User: What is the target, and where does the binder sit on it?

Advisor: The target is a Rap1a immunity protein domain-containing protein from Rhizobium. The site is mostly helical, with hydrophobic patches bordered by polar side chains and exposed backbone.

User: Here are the target and a 79-residue minibinder.

Target: MKLTILAAAAALFATGANAMMAQDLAGNCKSSITLAGNYVMGFMEKWRWDEVVFDSVVKMGMKDEQLFNIARESIVGKFCIPKGANVAHAIVIGCDWVTTHPEKGTWPAERSLMAAYNAAWPCDGS

Starting binder: PSLPQQILEFIRQKFKAALKILQEILEVLLDARAKGTGNPKFVESQIVQVRKEIKEAKQYIKEVEEFQAEVAELEAALN

How should I read the comparisons?

Advisor: Each candidate is compared with the template, the best design so far. All structures and outcomes here are computed predictions, and none is a measurement.

User: I'm deciding whether to order L29A. Does it bind better or worse than the template?

Advisor: L29A is predicted to bind far worse. L29, in the binder's first helix, rests against target V92, which alanine no longer holds. Binder L22 and Q46 also lose their target contacts, so the leucine probably helps seat both helices.

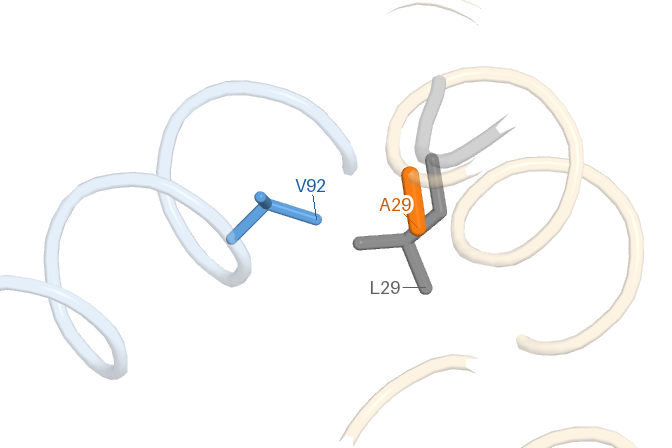
L29A beside target V92, with the old side chain gray, the new one orange and target residues blue. Throughout, dashed lines are the polar contacts of just the one model drawn; the description keeps to bonds found in a majority of the models.

User: Summarise what F42R does to binding.

Advisor: F42R leaves predicted binding about the same, so the template keeps F42. In the second helix, this ring lies against target C95, D96 and T99. Arginine instead forms a salt bridge with D96 and touches T100, which may offset the lost packing.

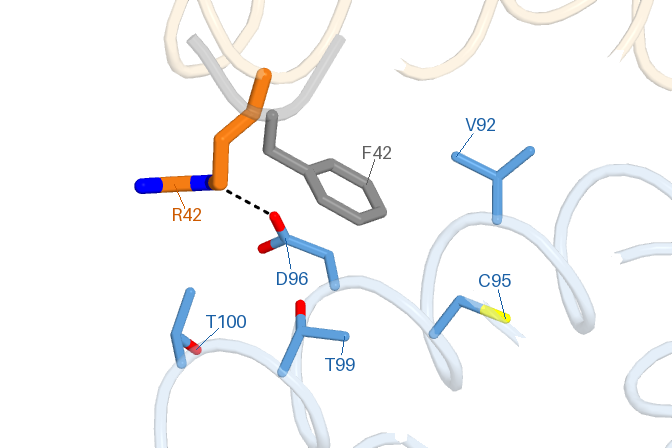
F42R with target C95, D96, T99 and T100.

User: Is V28N+E53Y predicted to be the better binder?

Advisor: No, V28N+E53Y is predicted to be far worse, with no reliable placement on the target. In the template, binder V28 contacts target A88, H89 and V92, while binder E53 hydrogen-bonds to target I33 and T34. Either added polarity at 28 or a bulky ring at 53 could be responsible.

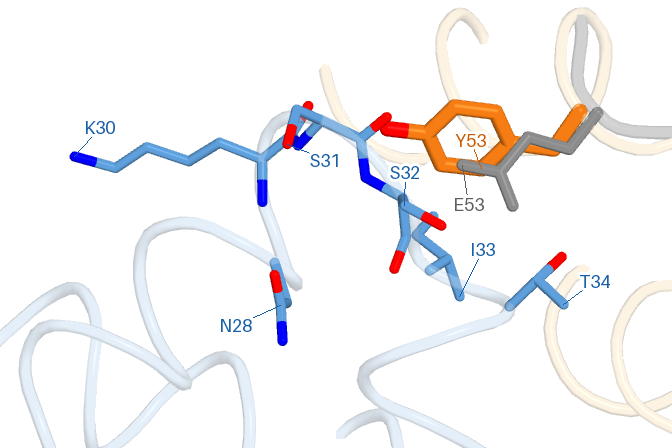
E53Y laid onto the template's pose, near target S32, I33 and T34.

User: Would K14A+Q46N bind better or worse?

Advisor: With K14A+Q46N, predicted binding drops. Alanine settles against target F13, which the lysine only grazes. The shorter asparagine still meets target I33 but loses glutamine's hydrogen bond to the target C29 backbone, and binder L22 leaves I33. Neither mutation can be blamed alone.

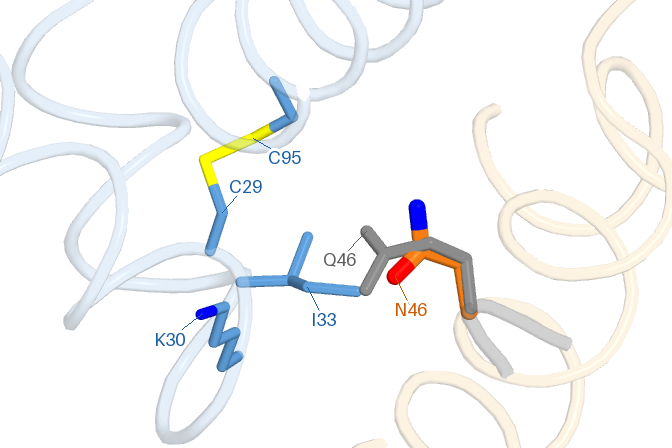
Q46N with target C29 and I33.

User: What is the binding consequence of F42W?

Advisor: F42W greatly reduces predicted binding, and no dependable complex emerges. Tryptophan's rigid double ring may be too wide for the space by target C95, D96 and T99, where phenylalanine or a flexible arginine can fit.

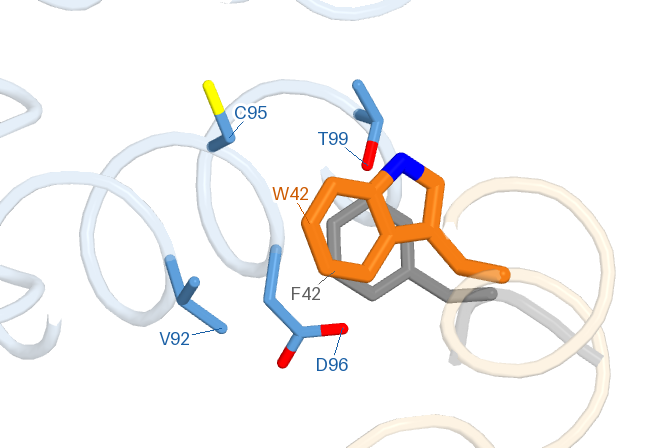
F42W with target C95, D96 and T99.

User: Is L22W expected to beat the template?

Advisor: No, L22W is predicted to be far worse. Binder L22, in the first helix, makes a hydrophobic contact with target I33. The candidate's position is uncertain, so crowding by the larger ring is only an inference.

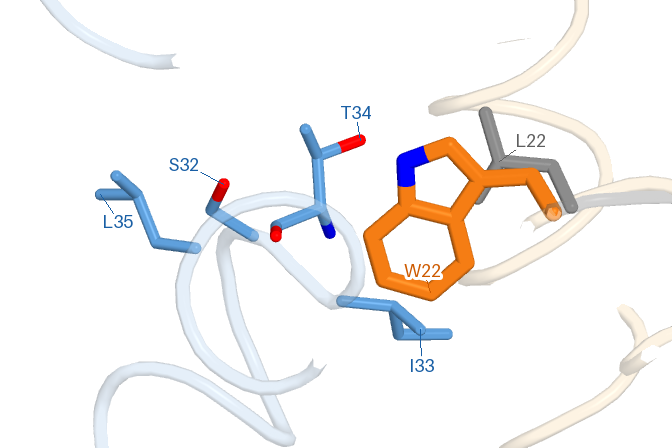
L22W laid onto the template's pose, near target I33 and T34.

User: If I order I25V, should I expect better or worse binding?

Advisor: Better: I25V improves predicted binding and becomes the template. Valine, one carbon smaller, sits in the first helix against target A88 and I91, just as isoleucine does. The unchanged contacts do not explain the gain.

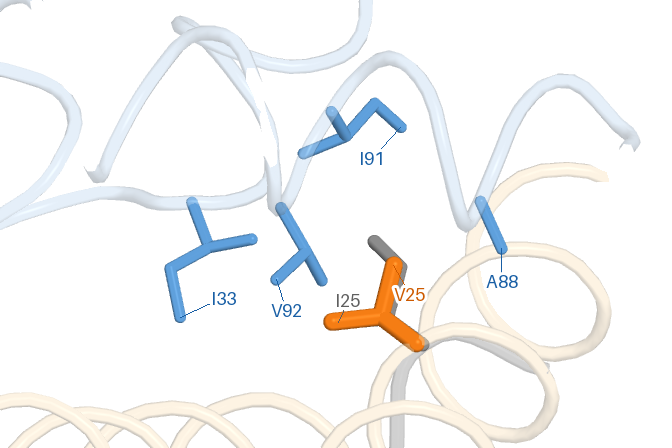
I25V with target A88 and I91.

User: Sum up the effect of V28L.

Advisor: V28L sharply reduces modelled binding. Leucine keeps valine's contacts with target A88, H89 and V92, and binder I21 gains target V87. However, binder L29 loses target V92, and binder F42 loses target C95 and D96. The longer side chain may prop its neighbours away from the surface.

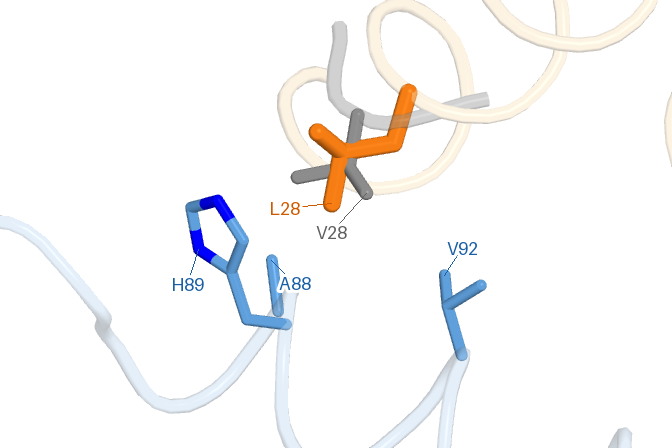
V28L with target A88, H89 and V92.

User: Is G38H predicted to be the better binder?

Advisor: Yes, G38H is predicted better and joins I25V in the template. Glycine, in the loop between the binder's helices, makes no lasting target contact. Histidine lies against target V92, I93 and D96 and hydrogen-bonds to D96. A ring with polar nitrogens seems to suit this partly hydrophobic, partly acidic patch, even though binder F42 loses target T99.

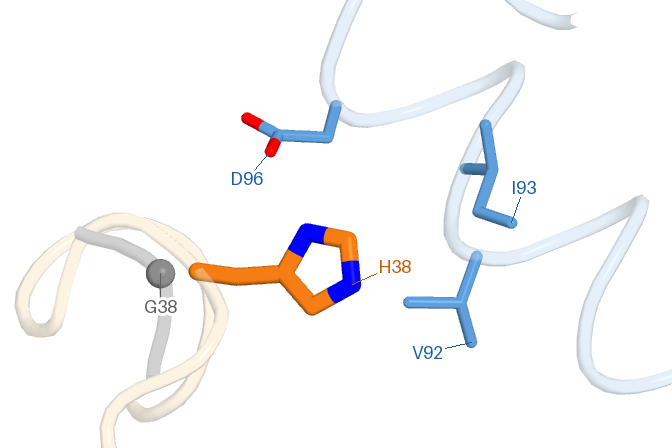
G38H with target V92, I93 and D96.

User: Does L22F+Q46S bind better or worse than that template?

Advisor: L22F+Q46S is predicted to bind far worse. Phenylalanine reaches target T34 as well as I33, while serine loses the bond to the target C29 backbone and only brushes I33. Binder N39 gains target T100, and binder E70 pairs with target K2. Added contacts need not mean a better fit, and this pair alone cannot show which mutation costs more.

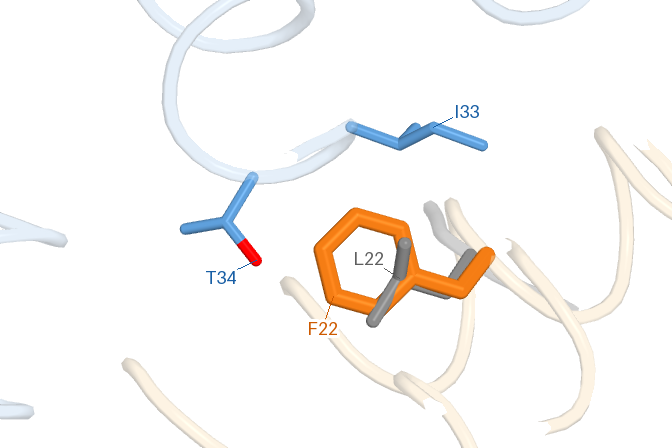
L22F with target I33 and T34.

User: How does L22Y+Q46W affect binding?

Advisor: L22Y+Q46W greatly reduces predicted binding and leaves the binder without a trustworthy position. Both original side chains lean on target I33, so two large aromatic replacements plausibly overcrowd that area.

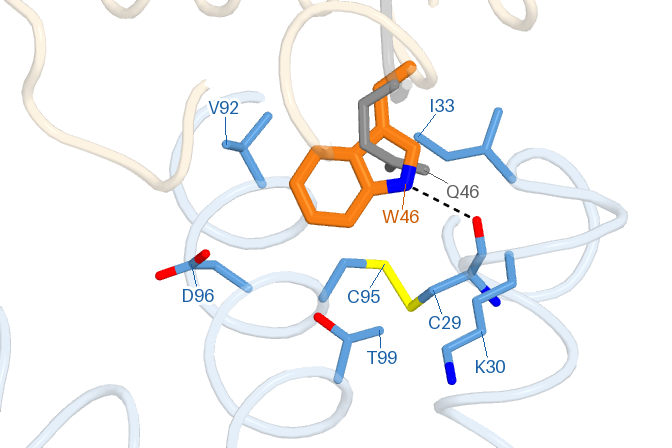
Q46W with target C29, K30 and I33.

User: Does L22M+V28H come out ahead of the template?

Advisor: No, L22M+V28H is predicted to be far worse, with a complex too uncertain to read. It alters the leucine on target I33 and the valine on target A88, H89 and V92. Histidine may be too large at 28, as leucine seems to be, but methionine's share is unknown.

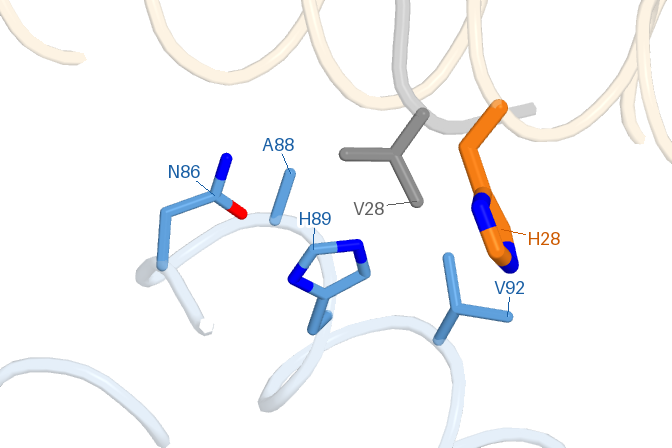
V28H with target A88, H89 and V92.

User: I'm considering E53Q. Is it better or worse?

Advisor: E53Q is predicted to bind far worse, with no settled placement. Binder E53, in the second helix, hydrogen-bonds to the backbone of target I33 and T34 and to the T34 side chain. These residues begin a helix, where exposed backbone NH groups welcome a negative charge. Glutamine has a similar size but is neutral, which suggests the carboxylate matters.

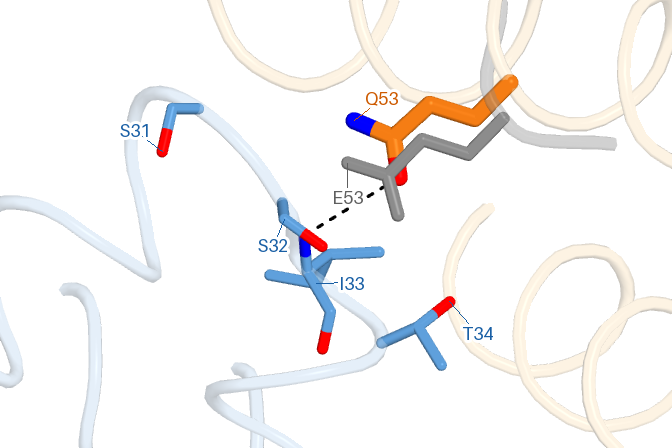
E53Q with target S32, I33 and T34.

User: Summarise the consequence of V50A.

Advisor: V50A leaves computed binding essentially unaltered and is not carried forward. Valine, in the second helix, rests on target I33, which alanine scarcely reaches. That contact appears dispensable, perhaps because other binder residues also surround I33.

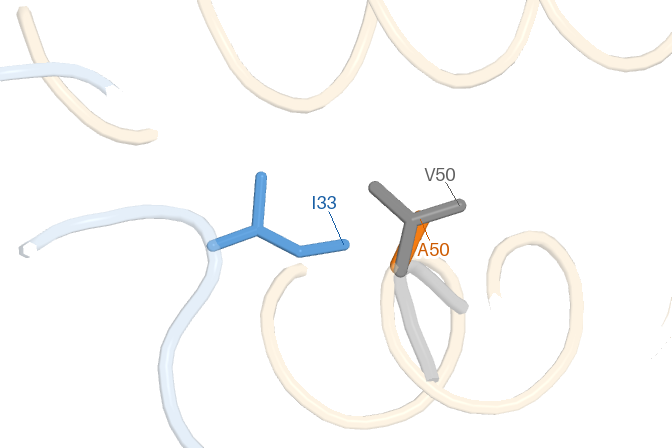
V50A with target I33.

User: Is E24L+F42V predicted to bind better?

Advisor: No, E24L+F42V is predicted worse. Position 24 only skims target A88 with either side chain. Valine at 42 gives up the ring's packing on target C95 and D96 for glancing contacts, while binder H38 loses target V92 and binder Q46 loses its bond to target C29. Valine may be too short, though its effect is not isolated.

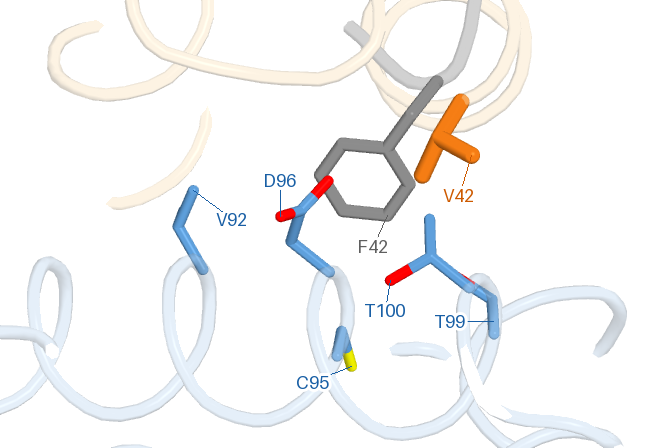
F42V with target C95, D96, T99 and T100.

User: Would Q46S+A57T be a better or worse one to order?

Advisor: Q46S+A57T improves predicted binding, and both mutations enter the template. Serine loses the bond to target C29 and most contact with I33, and position 57, also in the second helix, has no stable target contact before or after. Elsewhere, binder N39 gains a backbone hydrogen bond to target D96 and contact with T100, and binder F42 reaches target V92. The binder may settle differently, but neither mutation earns the credit alone. Since serine is tolerated here, L22F is the likelier problem in L22F+Q46S.

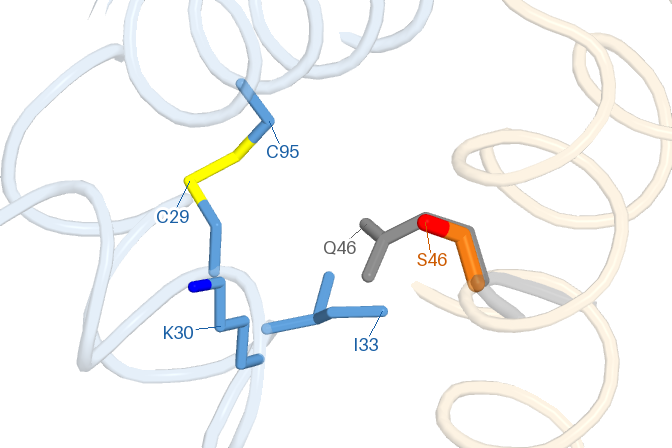
Q46S with target C29 and I33.

User: What does F15K mean for binding?

Advisor: F15K leaves predicted binding about the same, so F15 stays. This first-helix ring covers target A8, A9 and L12, whereas lysine makes no persistent contact, and binder F10 and K14 also lose target F13. The contacts do not explain the tolerance, though this patch may simply contribute little.

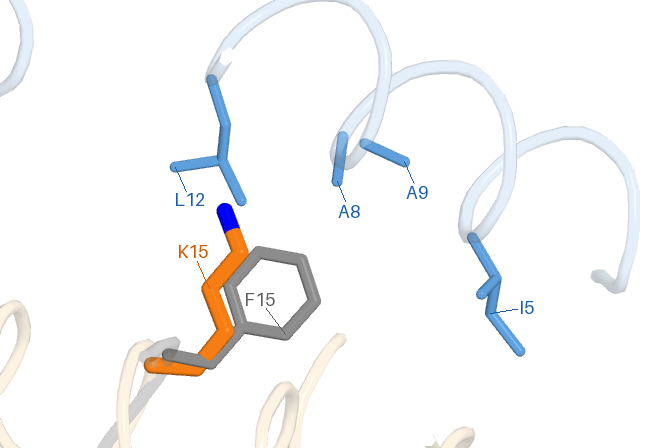
F15K with target A8, A9 and L12.

User: Which design is best overall?

Advisor: The design carrying I25V+G38H+Q46S+A57T is predicted to bind far better than the start, and its interface is modelled with confidence.

Final binder: PSLPQQILEFIRQKFKAALKILQEVLEVLLDARAKGTHNPKFVESSIVQVRKEIKETKQYIKEVEEFQAEVAELEAALN

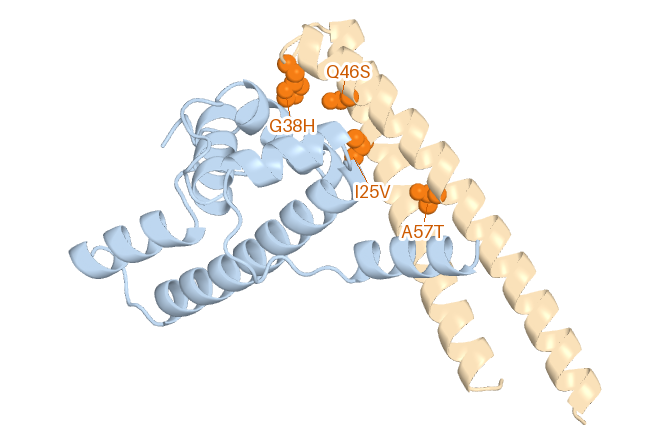
The whole final complex, with the target pale blue, the binder pale orange and the side chains that differ from the start as orange spheres.

User: What does this target want from a binder?

Advisor: The predictions favor closely sized aliphatic side chains on the binder's first helix: L22 on target I33, V25 on target A88 and I91, V28 on target A88, H89 and V92, and L29 on target V92. They also favor glutamate at binder 53, bonding to target I33 and T34, and histidine at binder 38, reaching target D96.

At binder 42, phenylalanine and arginine fare similarly. Serine at 46 is favored together with threonine at 57, so the bond to target C29 appears optional. Binder position 15 tolerates lysine, and 50 tolerates alanine.

The predictions argue against aromatic rings at binder 22, side chains larger than valine at 28, alanine at 29, tryptophan at 42 and loss of the charge at 53. Valine at 42 is also suspect, though that evidence comes from a paired mutation.